Substitutions in an antibody against the copper chaperone CopZ

The target was CopZ from Bacillales: MEKITLEVKGMSCGHCVKAVESNVGALNGVEMVKVHLTEGLVDIDFNPDMVTLNQIKDTIDDQGYDVEGERVRA

The starting antibody Fv, numbered sequentially along each chain, was: VH: QVQLVQSGAEVKKPGASVKVSCKGSGYTFTSIKLHWVRQAPGQRLEWIGEIRVAYGGTKYNQKFKGRVTLTVDISASTAYMELSSLRSEDTAVYYCARLRKNDPDDIWGQGTLVTVSS VL: DVVMTQSPLSLPVTPGEPASISCRSSQSLVNKNGLTFLNWYLQKPGQSPQLLIYGASNRASGVPDRFSGSGSGTDFTLKISRVEAEDVGVYYCMQNVQTPITFGQGTKVEIK

The site on CopZ was largely acidic. A helix carried Asn54, Lys57, Asp58, Asp61 and Gln63, and led through Gly64 and Tyr65 into a strand bearing Asp66, Glu68 and Glu70. Nearby lay target Lys9, Gly10, Ser12 and His15. All structures and outcomes described here were computed predictions, and none was measured in an experiment.

We begin with heavy-chain p.Lys101Val + light-chain p.Phe37Ser. The lysine made backbone hydrogen bonds with target Asp61 and Asp66, and both old residues rested on target Gly64. The mutant ranked worse than the parent sequence, meaning the best design so far. It had no reliable pose, and neither substitution could be blamed separately.

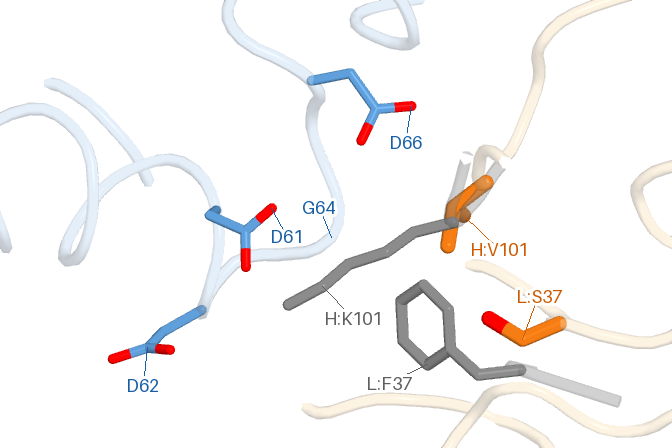
Heavy-chain p.Lys101Val + light-chain p.Phe37Ser near target Asp61, Gly64 and Asp66, with old side chains gray, new ones orange and target residues blue. The close-ups each come from a single predicted structure, whose polar contacts are dashed; some don't hold up in repeat predictions, and the text doesn't count them.

Heavy-chain p.Arg98Lys changed an arginine that formed a salt bridge with target Glu68. This ranked worse, and its placement was uncertain. The charge was preserved, so perhaps reach or shape mattered in this setting.

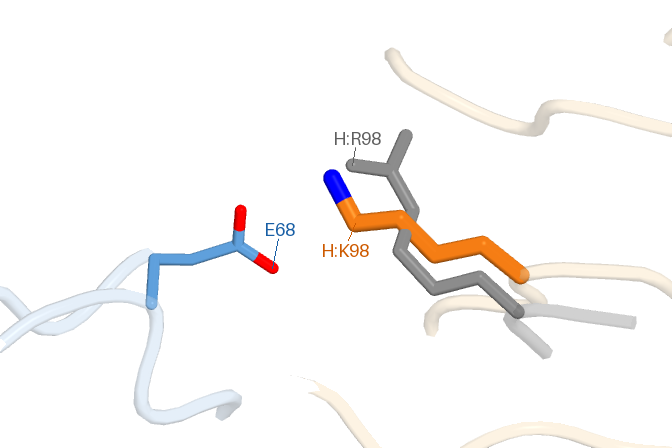
Heavy-chain p.Arg98Lys beside target Glu68.

Light-chain p.Asn33Thr replaced an asparagine that touched target His15 and hydrogen-bonded to the backbone and side chain of target Gln63. The ranking worsened, with no dependable pose. Threonine probably could not reproduce the amide's bonds.

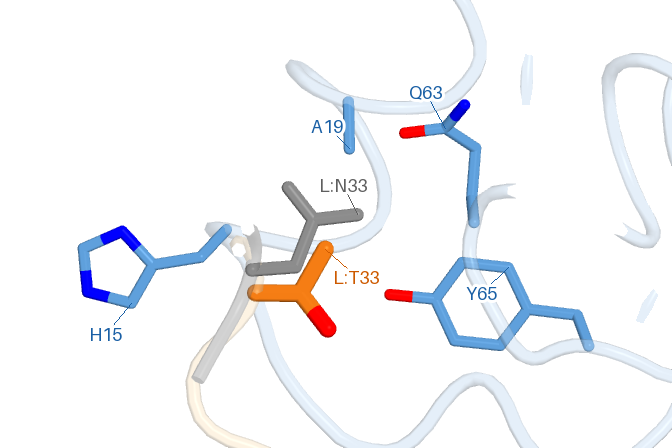
Light-chain p.Asn33Thr near target His15, Gln63 and Tyr65.

Heavy-chain p.Arg100Ser removed an arginine that lay against target Asp66 and Glu68, forming a salt bridge with the latter. It ranked about level and was not kept. Serine only grazed Asp66, but heavy-chain Arg98 gained a bridge to that residue and packing against Glu68, which may have compensated.

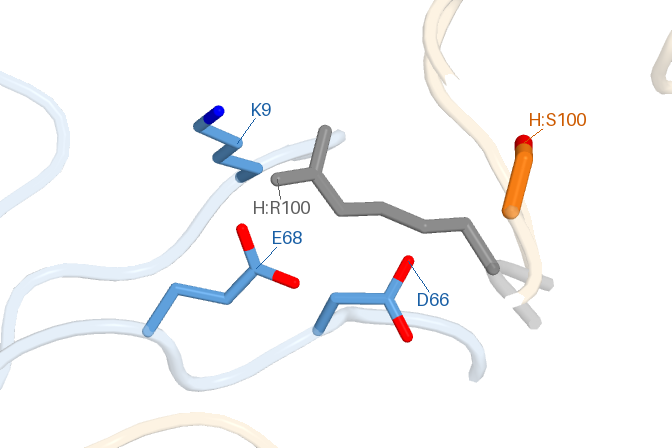
Heavy-chain p.Arg100Ser with target Lys9, Asp66 and Glu68.

In light-chain p.Asn31Lys, the original asparagine hydrogen-bonded to the backbone of target Gln63. The mutant ranked worse and could not be placed confidently. Lysine may have been too long for that close contact.

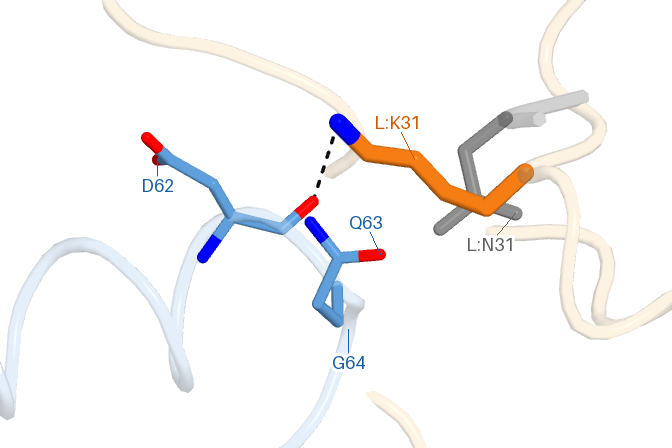
Light-chain p.Asn31Lys beside target Asp62, Gln63 and Gly64.

Heavy-chain p.Asn102Lys altered a residue that only brushed target Gly10, Gly64 and Asp66. The ranking hardly moved, and the parent sequence stayed. Lysine packed against Gly10 and bonded to Asp66 through its own backbone, but heavy-chain Arg98 lost its bridge to target Glu68, possibly cancelling the gain.

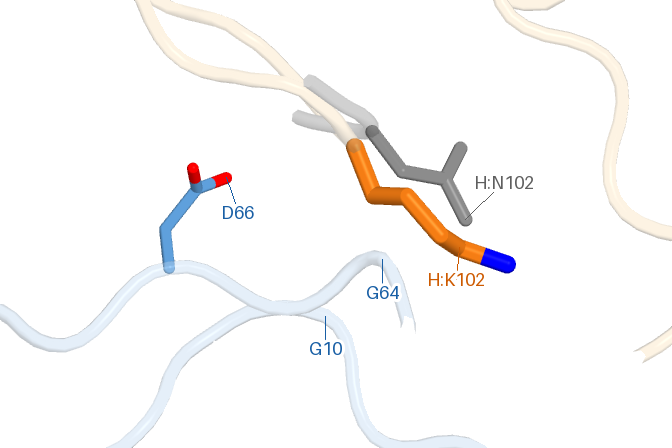
Heavy-chain p.Asn102Lys near target Gly10, Gly64 and Asp66.

Heavy-chain p.Arg98Asn put a neutral residue in place of the arginine paired with target Glu68. It ranked much the same and was set aside. Asparagine made no lasting target contact, while the backbone of heavy-chain Asn102 gained a hydrogen bond to target Asp66. The bridge thus seemed dispensable here, leaving the earlier lysine result at position 98 unexplained.

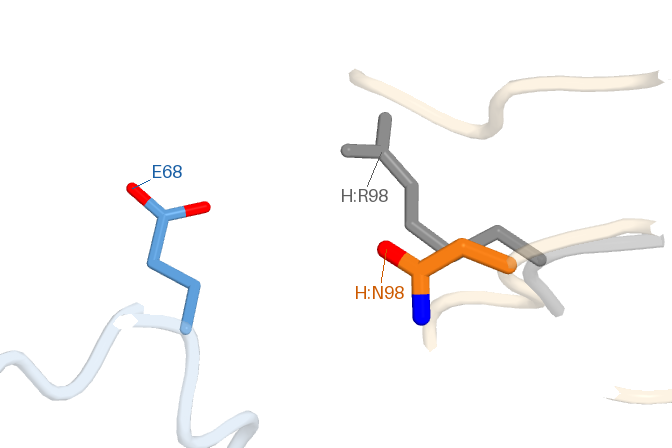
Heavy-chain p.Arg98Asn beside target Glu68.

Heavy-chain p.Tyr55Arg exchanged a ring that leaned on target Leu53 and Asn54. This one ranked worse, without a trustworthy pose. Lost ring packing, or repulsion from target Lys57, could have been responsible.

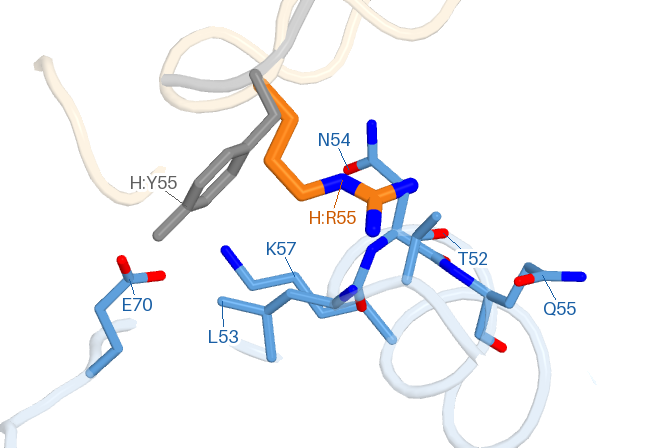
Heavy-chain p.Tyr55Arg laid onto the parent sequence's pose, near target Leu53, Asn54 and Lys57.

Next came heavy-chain p.Lys101Arg + p.Asp103Tyr. The lysine contacted target Asp61, Gly64 and Asp66, while the aspartate scarcely reached target Lys9 and Asp66. The pair ranked better and became the parent sequence. Arginine kept the lysine's contacts, adding salt bridges to Asp61 and Asp66 and a hydrogen bond to the backbone of target Tyr65. Tyrosine packed against Lys9. Elsewhere, heavy-chain Tyr55 and Asn102 gained hydrogen bonds to target Asp58 and Ser12, respectively. Arginine's broad guanidinium group can engage several oxygens at once, and removing an acid near Asp66 may also have helped, but this mutant did not separate the two effects.

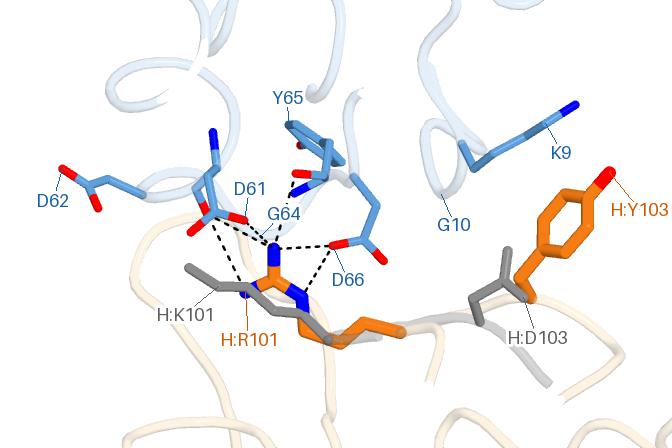
Heavy-chain p.Lys101Arg + p.Asp103Tyr with target Lys9, Asp61, Tyr65 and Asp66.

Heavy-chain p.Arg101Glu reversed the charge of the residue bridging target Asp61 and Asp66. It ranked far worse. No credible pose emerged, most likely because the two acids repelled the glutamate.

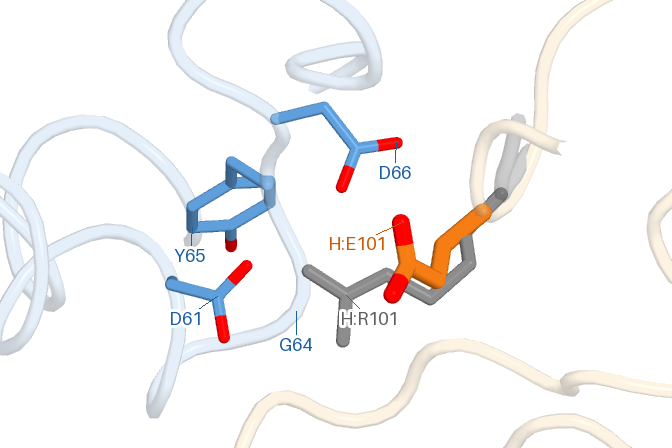
Heavy-chain p.Arg101Glu laid onto the parent sequence's pose, near target Asp61 and Asp66.

Heavy-chain p.Arg100Tyr replaced an arginine that still packed against target Glu68 and paired with its charge. The mutant ranked better and was carried forward. Tyrosine lay across target Lys9, Asp66 and Glu68 and hydrogen-bonded to Glu68. Since serine had been tolerated, charge was apparently optional here, and the ring's wider packing plausibly supplied the gain.

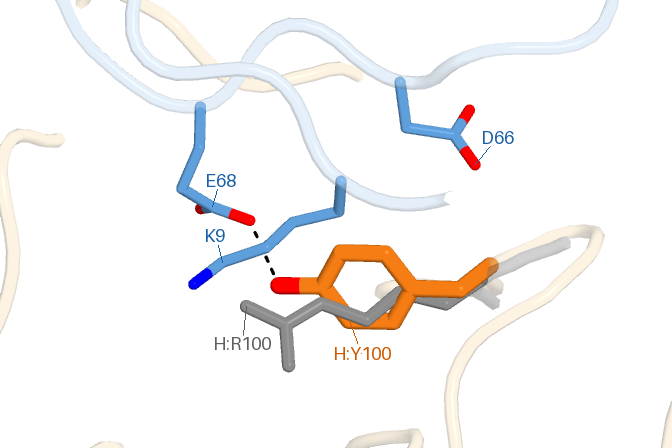
Heavy-chain p.Arg100Tyr with target Lys9, Asp66 and Glu68.

Heavy-chain p.Arg98Lys was then made in this parent sequence, where the arginine still bridged to target Glu68. It ranked better and was kept. Lysine held the same bridge, and light-chain Asn33 regained packing against target His15. Those contacts hardly explained why a substitution that once hurt now helped, though the changed neighbours in its loop may have mattered.

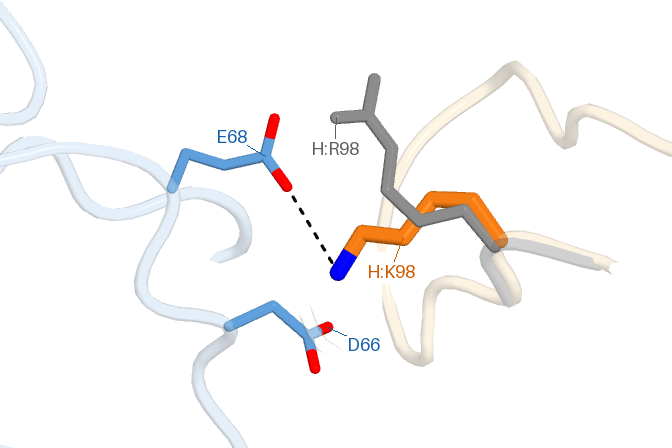
Heavy-chain p.Arg98Lys near target Asp66 and Glu68.

Heavy-chain p.Asn102Ser shortened a residue that now sat against target Gly10 and hydrogen-bonded to its backbone. The result ranked far worse. Serine only skimmed target Gly10 and Asp66, and packing was lost elsewhere, including heavy-chain Tyr100 against target Lys9 and light-chain Lys32 against target Gln63. The asparagine, replaceable by lysine when loosely engaged, seemed to have become a support for the surrounding interface.

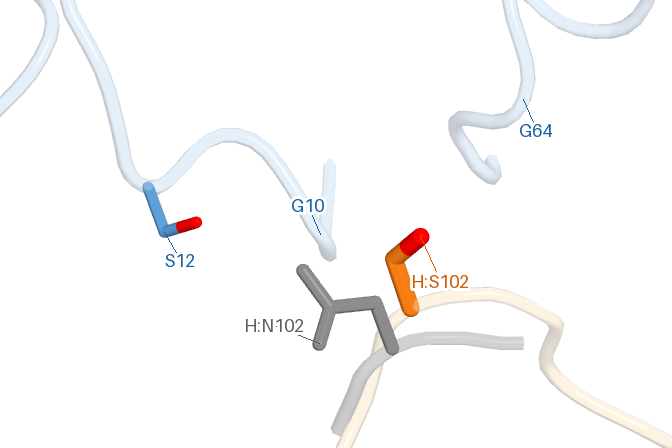
Heavy-chain p.Asn102Ser beside target Gly10, Ser12 and Gly64.

Heavy-chain p.Ala54Asp changed an alanine in faint contact with target Lys57. Ranking better, it became the parent sequence. Aspartate formed a salt bridge with Lys57, and heavy-chain Ser31 gained a hydrogen bond to target Glu70, although heavy-chain Arg52 lost its bridge to target Asp61. An acid probably suited this spot because its immediate partner was positive, despite the acidic surroundings.

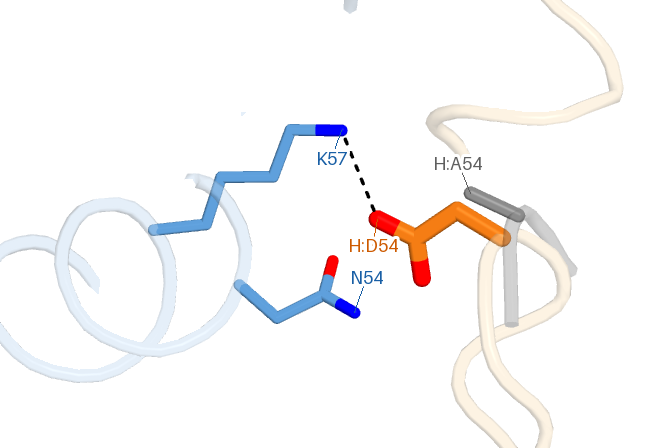
Heavy-chain p.Ala54Asp near target Asn54 and Lys57.

Heavy-chain p.Lys98Arg + p.Arg101Lys restored two starting residues. The outgoing lysine bridged to target Glu68, and the outgoing arginine to target Asp61 and Asp66. Together they ranked worse. All those bridges survived, but position 101 lost its hydrogen bonds to the backbones of target Asp61 and Tyr65, and heavy-chain Ser31 and Asn102 also lost contacts. Charge pairing alone appeared insufficient.

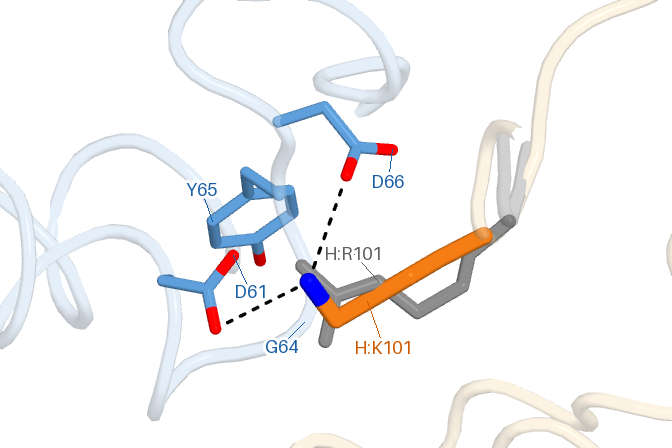
Heavy-chain p.Arg101Lys from the double mutant, with target Asp61, Tyr65 and Asp66.

Heavy-chain p.Arg101Lys alone replaced the arginine that engaged target Asp61, Gly64, Tyr65 and Asp66. It ranked worse than the parent sequence. Lysine lacked the salt bridges and the bond to Tyr65, and heavy-chain Asn102 lost its bond to target Ser12. This isolated a preference for arginine, probably for its wider spread of hydrogen-bond donors.

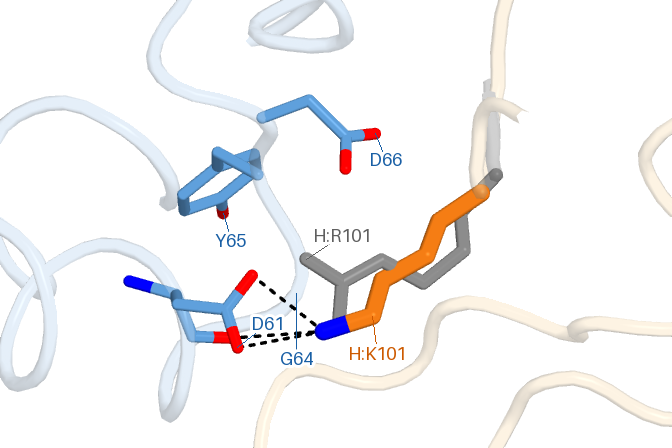
Heavy-chain p.Arg101Lys with target Asp61, Gly64, Tyr65 and Asp66.

The best design therefore carried heavy-chain p.Ala54Asp + p.Arg98Lys + p.Arg100Tyr + p.Lys101Arg + p.Asp103Tyr, with the light chain unchanged. It ranked far better than the start, and its interface was predicted with moderate confidence.

Its sequence was: VH: QVQLVQSGAEVKKPGASVKVSCKGSGYTFTSIKLHWVRQAPGQRLEWIGEIRVDYGGTKYNQKFKGRVTLTVDISASTAYMELSSLRSEDTAVYYCAKLYRNYPDDIWGQGTLVTVSS VL: DVVMTQSPLSLPVTPGEPASISCRSSQSLVNKNGLTFLNWYLQKPGQSPQLLIYGASNRASGVPDRFSGSGSGTDFTLKISRVEAEDVGVYYCMQNVQTPITFGQGTKVEIK

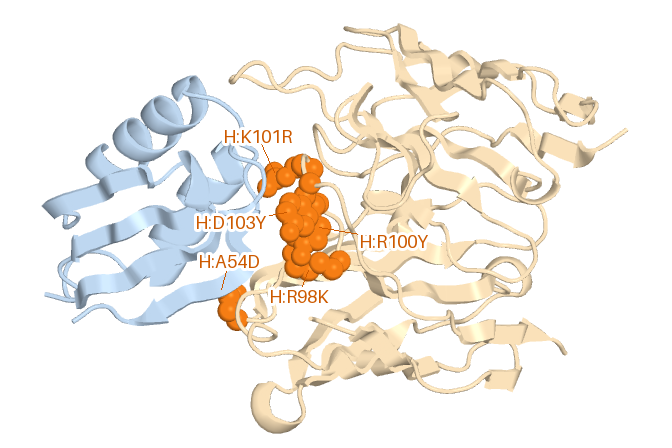
The whole final complex, with the target pale blue, the antibody pale orange and side chains that differ from the start as orange spheres.

So what did CopZ want from a binder? At the centre, the predictions favored heavy-chain Arg101, reaching target Asp61, Asp66 and the nearby backbone. Around it they favored a tyrosine ring at heavy-chain 100, an asparagine amide at 102 facing target Gly10 and Ser12, and lysine at 98 facing target Glu68, though only in the remodelled loop. Heavy-chain Tyr103 covered target Lys9 but was never tested alone. Along the helix, they favored an acid at heavy-chain 54 opposite target Lys57 and tyrosine at 55, while heavy-chain Lys33 and Arg52, never varied, paired with target Asp61 and Asp58. Light-chain Asn31 and Asn33 supplied compact amides for target Gln63.

The predictions disfavored an acid or even lysine at heavy-chain 101, serine at 102, and long positive side chains at heavy-chain 55 or light-chain 31. Even on this acidic surface, they rewarded side chains that fitted their immediate partners more than added positive charge.